Interviewer: The target is a DUF982 domain-containing protein from Hyphomicrobiales, possibly just one domain of it: MTGSSRFEKPVVVQVSRHSSERVVFDVNDASNILLRHLHRQTAKRKAAMDACLQVLRGEAHPPVARRAFVAAALEAKILRSD

The starting binder is an antibody Fv: VH: QVQLQESGPGLVKPSETLSLTCTVSGFSEDISSWHWVRQAPGKGLEWLGVIFGGGETIYNTPFTSRLTISVDTSKNQFSLKLSSVTAADTAVYYCAREDWEVLEHWGQGTLVTVSS VL: EIVLTQSPDFQSVTPKEKVTITCRASQSVNNYLHWYQQKPDQSPKLLIKHASQSVSGIPSRFSGSGSGTDFTLTINSLEAEDAATYYCQQSGSLYWTFGQGTKLEIK

In silico complex, binder last:
Amino acid sequence: MTGSSRFEKPVVVQVSRHSSERVVFDVNDASNILLRHLHRQTAKRKAAMDACLQVLRGEAHPPVARRAFVAAALEAKILRSD
Amino acid sequence: QVQLQESGPGLVKPSETLSLTCTVSGFSEDISSWHWVRQAPGKGLEWLGVIFGGGETIYNTPFTSRLTISVDTSKNQFSLKLSSVTAADTAVYYCAREDWEVLEHWGQGTLVTVSS
Amino acid sequence: EIVLTQSPDFQSVTPKEKVTITCRASQSVNNYLHWYQQKPDQSPKLLIKHASQSVSGIPSRFSGSGSGTDFTLTINSLEAEDAATYYCQQSGSLYWTFGQGTKLEIK
Repeated sequence: MTGSSRFEKPVVVQVSRHSSERVVFDVNDASNILLRHLHRQTAKRKAAMDACLQVLRGEAHPPVARRAFVAAALEAKILRSD
Repeated sequence: QVQLQESGPGLVKPSETLSLTCTVSGFSEDISSWHWVRQAPGKGLEWLGVIFGGGETIYNTPFTSRLTISVDTSKNQFSLKLSSVTAADTAVYYCAREDWEVLEHWGQGTLVTVSS
Repeated sequence: EIVLTQSPDFQSVTPKEKVTITCRASQSVNNYLHWYQQKPDQSPKLLIKHASQSVSGIPSRFSGSGSGTDFTLTINSLEAEDAATYYCQQSGSLYWTFGQGTKLEIK
């Protein structure tokens, strides 16, 4: 299916208090946030990266990556809406 | 003040591997993303790729089979290897440090010529 | 791939005049559009980040505007030292791209 990486519901993050909120619609958006803006090498970040990769390889479904990404975003204190 | 300096051979033969090192100074070891950008003579800037603080890499699509970016944290260095070069790879190569999705710190650039 | 198209490619300008350079993205990059200046035989230098945010050490005559697909770099009261090539760059994608460049020369 086209859009197999899309989240059923977007996630909203704000990577710094000086930036606009960023709407995360899919696994590619989530990967961009993880790679560029979550610098600490935590277990939740690693789990989110692994889940995103699995979805991109067709080995998992987007809800798995979404849940892991939300956990990483919450830990990093950038989560605004899930 | 962060300073970046590219080093490596200025001449590389066709079909061989172009290998460059970027040495970072004036900065304590910290989590950053490191980029390579090149510019063919008389042409615009071309983004090659990035290595992130976690070790992940993203390479611009035309280079995915030929490009390797790596980091040696013990030496405050990161490197570029570009295999199977042709004359089209002749360019000035820049290393740069990302800060908040922008390239605020650039090396001085080094010209690499691919020629017999 | 997100293609950035700058306009004009080249402009010959008179000092003290206002200069406007545009950058159009092939798809929305929100505000993840940045501007660089490059003088001959020098490295690029960051001028404007995130469409319109100022950068420390950059003269206030440089400003940026726009969002989505249409962006503008403005130089109010051009100085002779502003003769250079200007590039936009997007970071809205995992794969970064630069515009083709706009060369400004002084009359």

How does it sit?

Designer: All structures and binding outcomes here are computed, not measured. Numbering is sequential along each chain, with H: and L: marking the binder's heavy and light chains and target residues left unprefixed.

H:F52 and L:W96 lie against the target's helical R36, which forms a salt bridge with H:E98. H:E56 pairs with R45, and H:E101 with R22 on a strand. Around them, H:I31, H:W100, L:Y32 and L:L94 add packing.

Interviewer: H:G53 and H:G54, in CDR-H2, only graze the target's Q41. With H:G53R and H:G54K, is binding tighter or looser than at the start?

Designer: Looser, by prediction. H:K54 rests against Q41, but H:R53 finds no steady partner, and H:W100 and H:E101 lose some packing. Two long cations may suit this arginine-rich surface poorly, though their effects can't be separated.

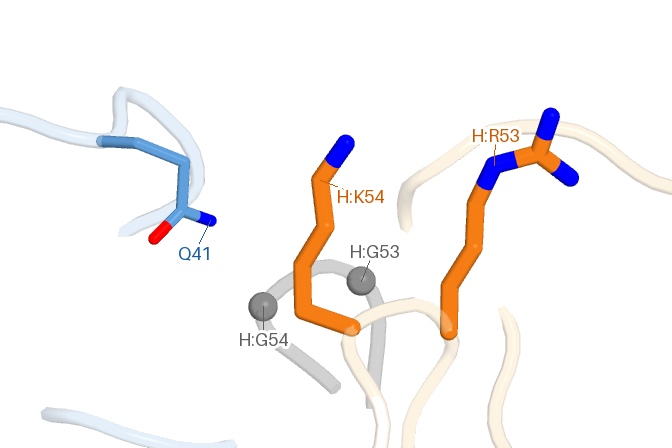
H:G53R and H:G54K are shown with Q41, with old side chains gray, new ones orange and target residues blue. Throughout, dashed lines are the polar contacts of just the one model drawn; some don't hold up in repeat predictions, and the text doesn't count them.

Interviewer: L:Y32, in CDR-L1, lies against R22 and hydrogen-bonds to it. If I introduce L:Y32F, does binding go down?

Designer: No, predicted binding goes up, making this the best design so far. The ring still meets R22 without its hydroxyl. Elsewhere, the L:G92 backbone gains a hydrogen bond to the target's N32, while H:W100 loses S16. The ring seems to be the useful part of the tyrosine.

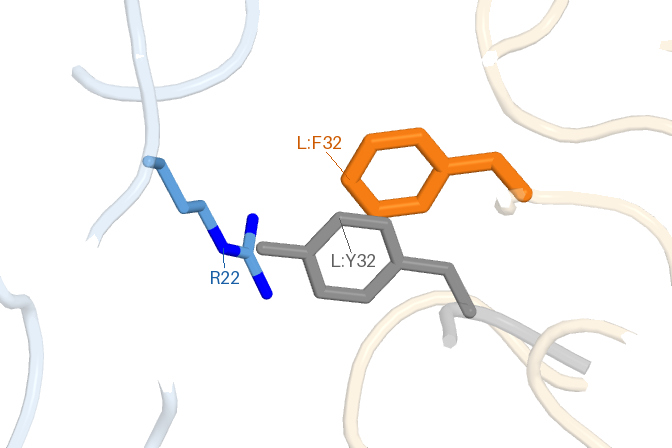
L:Y32F is shown beside the target's R22.

Interviewer: In CDR-H3, H:W100 touches the target's V15 and H37. H:E101 pairs with R22, contacts R36 and hydrogen-bonds to H37. Would binding suffer with H:W100F and H:E101D?

Designer: Yes, modelled binding suffers badly. H:F100 has no steady contact, and H:D101 only brushes R36 and H37. Aspartate may be too short to reach R22, but I can't assign the loss to either mutation alone.

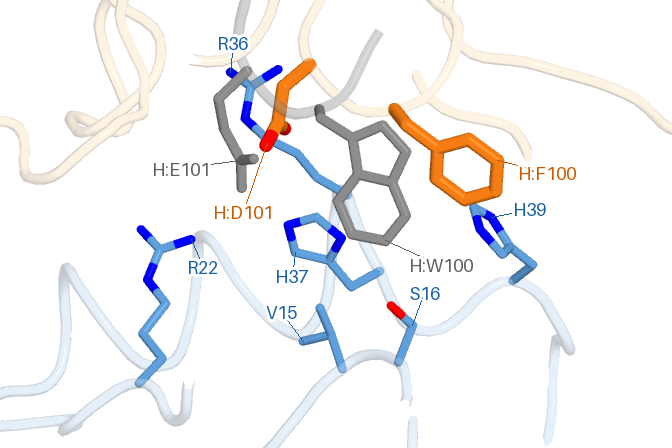
H:W100F and H:E101D appear with the target's V15, S16, R22, R36, H37 and H39.

Interviewer: H:F52, in CDR-H2, sits against the target's L35 and R36. What would you expect from H:F52Y?

Designer: Expect much weaker binding, likely. No reliable bound arrangement emerges, so there are no new contacts to interpret. Perhaps the added hydroxyl finds neither room nor a partner against the helix.

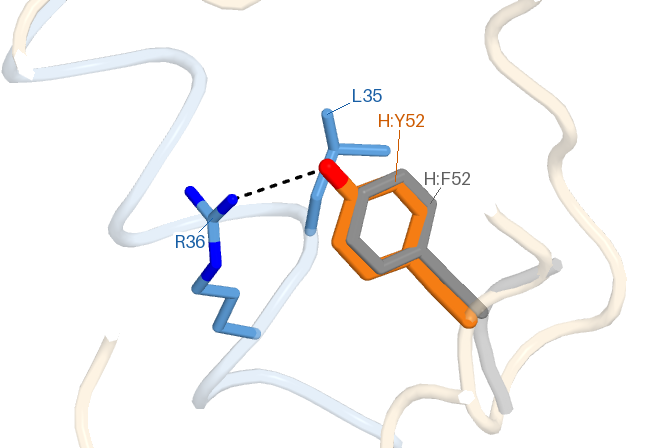
H:F52Y is shown with the target's L35 and R36.

Interviewer: L:F32 rests on R22 in the best design so far. Is L:F32E harmful or helpful?

Designer: Very harmful, in the prediction. The glutamate touches R22 and even forms a salt bridge, so the contacts alone don't explain it. An aromatic face may serve better than a charge that must shed water to bind.

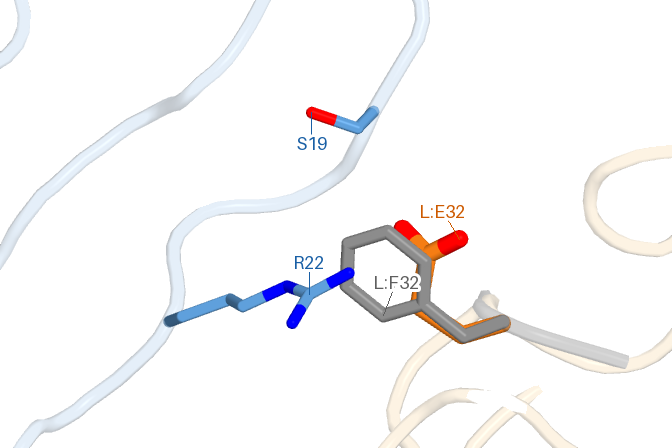
L:F32E appears with the target's S19 and R22, with the old binder laid onto the new pose.

Interviewer: H:E98, in CDR-H3, has that salt bridge to R36. Does H:E98Q sacrifice binding strength?

Designer: Yes, a great deal of predicted strength, and the binder can't be placed with confidence. Glutamine has nearly the same size but no charge, which suggests that R36 needs an acidic partner here.

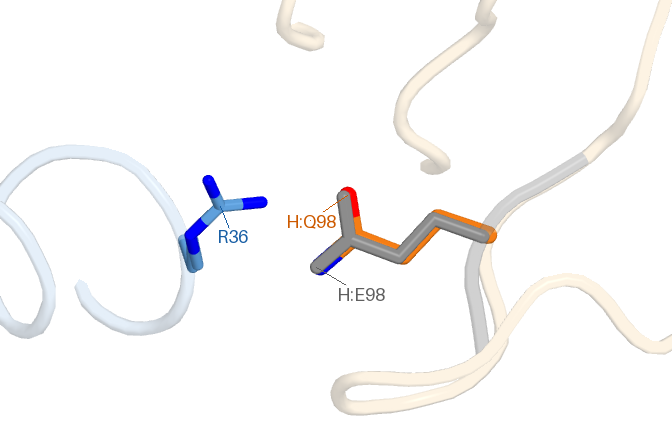
H:E98Q appears with the target's R36, with the variant laid onto the earlier design's pose.

Interviewer: H:S33, in CDR-H1, has no steady contact, while H:W100 touches V15 and H37. Are H:S33N and H:W100F together tighter or looser than the best design so far?

Designer: Tighter, as modelled, so both join L:Y32F. H:N33 hydrogen-bonds to the target's H39 and the backbone of R36, and H:F100 lies against V15 and S16. The H:G54 backbone also bonds to Q41, and L:L94 reaches the target's L35. Asparagine's longer reach may help, but this design doesn't separate the two mutations.

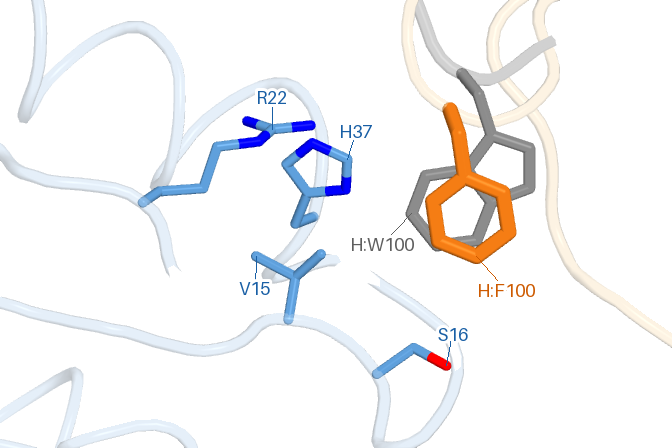
H:W100F is shown with the target's V15, S16, R22 and H37.

Interviewer: So H:N33 now bonds to R36 and H39. If I introduce H:N33G, does binding go down?

Designer: Yes, predicted binding drops. Both bonds disappear, along with the H:G54 bond to Q41 and the H:F100 packing. That suggests the asparagine contributes directly and also steadies neighbouring loops on the target.

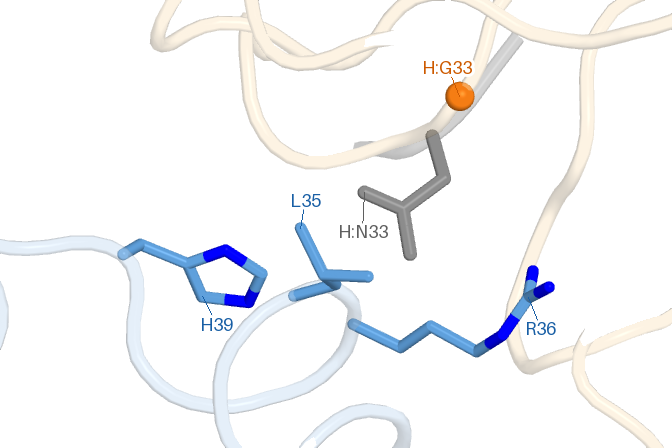
H:N33G is shown with the target's L35, R36 and H39.

Interviewer: Back to H:F52 and its contacts with L35 and R36. If H:F52I were made, would binding suffer?

Designer: Yes, severely in the prediction, with no dependable placement of the binder. Isoleucine is hydrophobic but branched, where phenylalanine is flat. Taken with the tyrosine result, this points to a need for a plain aromatic ring.

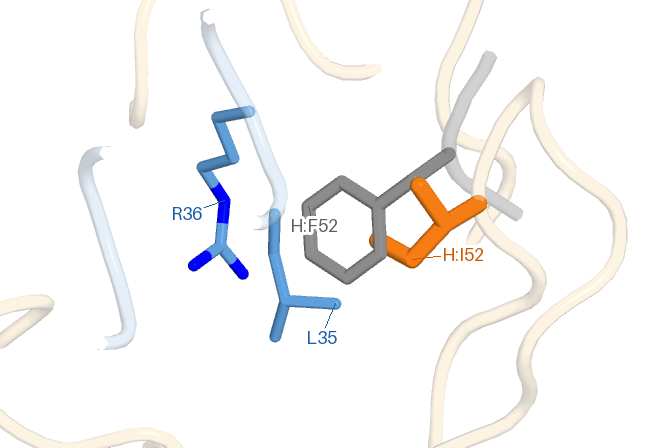
H:F52I is shown with the target's L35 and R36.

Interviewer: H:G55, in the same loop, only skims Q41. What would you expect from H:G55H?

Designer: Expect roughly unchanged binding. The histidine makes no lasting contact, so it probably has room but nothing to hold. The best design so far keeps its glycine.

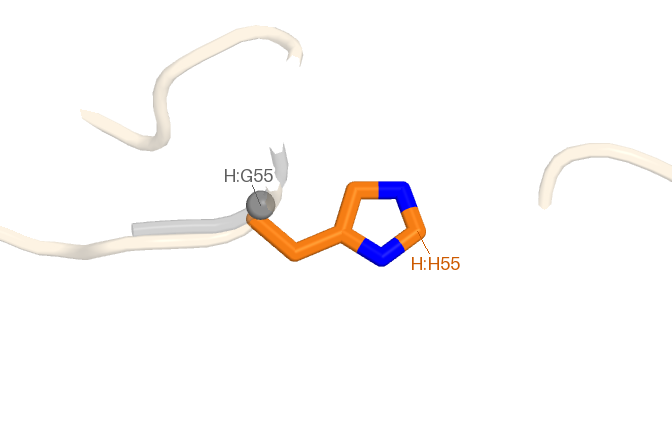
H:G55H is shown with no target residue close enough to draw.

Interviewer: H:E101 pairs with R22, touches R36 and hydrogen-bonds to H37. Is H:E101F harmful or helpful?

Designer: Harmful, as computed. The ring lies against the target's R22, N32, R36 and H37, but the salt bridge and hydrogen bond are gone. Broader packing apparently doesn't repay their loss.

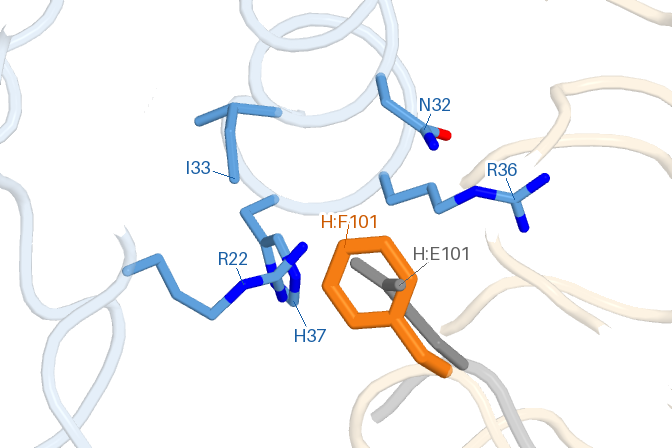
H:E101F appears among the target's R22, N32, I33, R36 and H37.

Interviewer: Take that same glutamate, between R22, R36 and H37. Does H:E101G sacrifice binding strength?

Designer: Yes, predicted strength falls. Glycine holds none of those residues. Since both a bulky ring and a missing side chain do worse, the position seems to favor an acid long enough to reach R22.

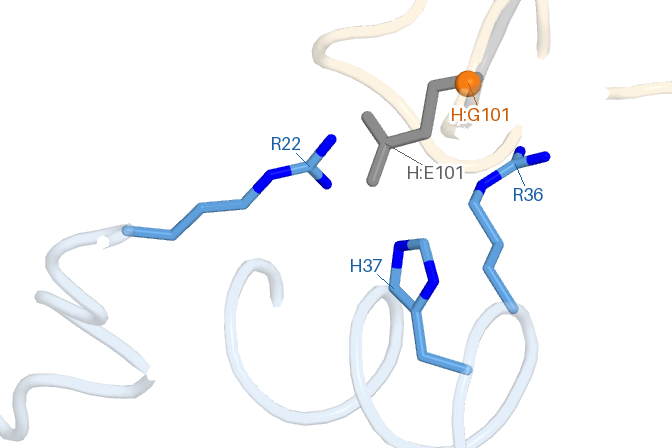
H:E101G is shown with the target's R22, R36 and H37.

Interviewer: H:N33 bonds to R36 and H39, and the H:G54 backbone to Q41. With H:N33W and H:G54N, is binding tighter or looser than in the best design so far?

Designer: Far looser, by prediction. H:W33 merely brushes L35, R36 and H39, and H:N54 grazes Q41 and R45. H:I58 gains contact with L35, and L:L94 trades packing on the target's N32 for a backbone bond to N28, while H:F100 loses V15 and S16. The added bulk may shift the binder, and either mutation could be responsible.

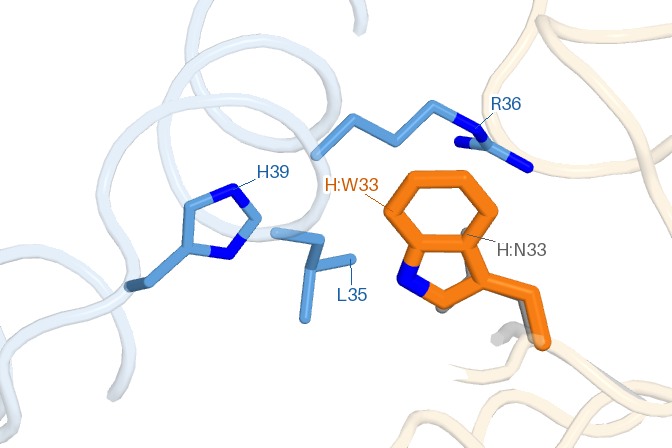
H:N33W appears with the target's L35, R36 and H39, with the old binder laid onto the new pose.

Interviewer: If I introduce H:N33T, putting another polar residue where asparagine bonds to R36 and H39, does binding go down?

Designer: Yes, modelled binding drops. Threonine hardly reaches H39, H:F100 loses V15, and L:G92 loses its bond to the target's N32. Polarity alone seems insufficient without the reach and geometry of the amide.

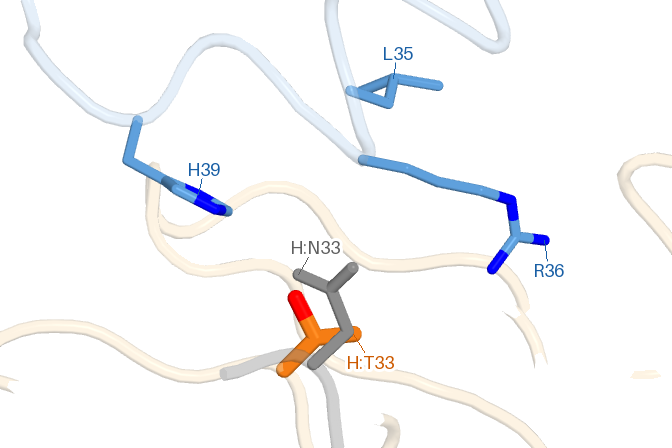
H:N33T is shown with the target's L35, R36 and H39.

Interviewer: H:S32 lightly touches H39, next to those H:N33 hydrogen bonds. Would binding suffer with H:S32T and H:N33P?

Designer: Yes, the predicted loss is large. Neither new residue keeps a steady contact, and H:I31 loses H39, H:G54 loses Q41 and H:F100 loses V15. Proline can't donate a hydrogen bond and may reshape the loop, though the threonine could also contribute.

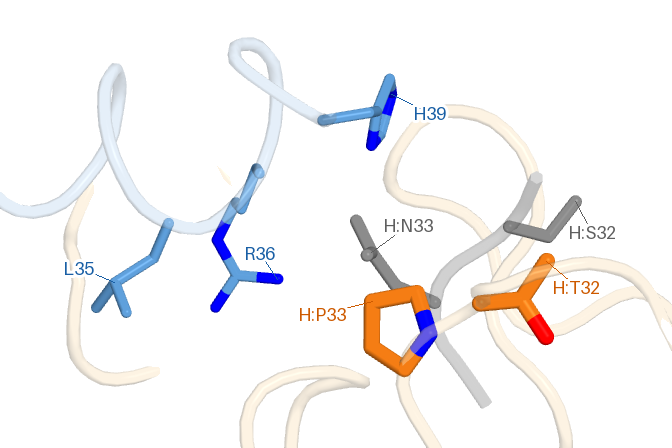
H:S32T and H:N33P are shown with the target's L35, R36 and H39.

Interviewer: L:N30, in CDR-L1, has no steady partner on the target. What would you expect from L:N30R?

Designer: Expect stronger binding, probably, and the mutation is kept. The arginine forms a salt bridge with D29, lies against F25 and hydrogen-bonds to the backbone of V23. Its length and positive charge seem to suit a patch that asparagine can't reach.

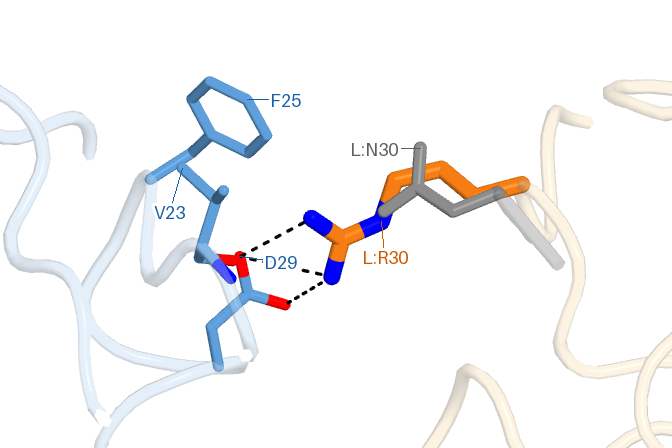
L:N30R is shown with the target's V23, F25 and D29.

Interviewer: Which design is best overall?

Designer: The one carrying H:S33N, H:W100F, L:N30R and L:Y32F. It is predicted to bind far better than the start, with a confidently modelled interface: VH: QVQLQESGPGLVKPSETLSLTCTVSGFSEDISNWHWVRQAPGKGLEWLGVIFGGGETIYNTPFTSRLTISVDTSKNQFSLKLSSVTAADTAVYYCAREDFEVLEHWGQGTLVTVSS VL: EIVLTQSPDFQSVTPKEKVTITCRASQSVRNFLHWYQQKPDQSPKLLIKHASQSVSGIPSRFSGSGSGTDFTLTINSLEAEDAATYYCQQSGSLYWTFGQGTKLEIK

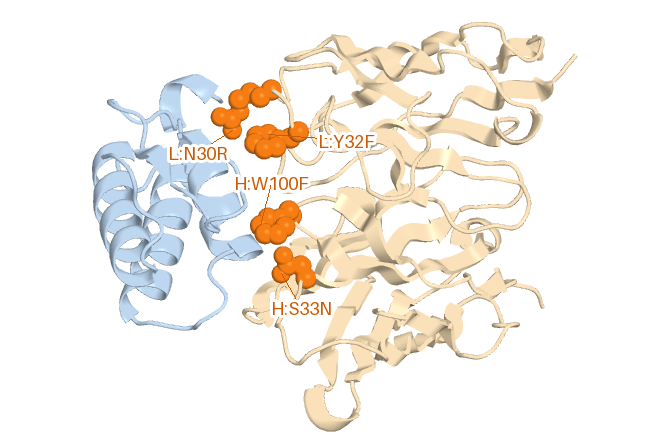
The whole final complex shows the target in pale blue and the binder in pale orange, with side chains that differ from the start as orange spheres.

Interviewer: So what does this target want from a binder?

Designer: The predictions favor a close fit around R36, with a plain phenyl ring at H:52, a negative charge at H:98, and asparagine at H:33 linking the R36 backbone to H39. For R22, they favor glutamate at H:101 and phenylalanine at L:32. Arginine at L:30 extends the interface to D29. Phenylalanine fits at H:100, though its own benefit is unresolved, and H:I31, H:E56, L:L94 and L:W96 supply contacts whose importance is untested.

They argue against adding a hydroxyl or branching at H:52, removing either CDR-H3 acid that pairs with these arginines, or replacing H:N33. Both designs that alter H:G54 do worse, though each carries a second mutation, so glycine is the cautious choice. A new salt bridge is no guarantee either: predicted binding improves when one comes from a previously idle position, as at L:30, and falls sharply when it costs the ring at L:32.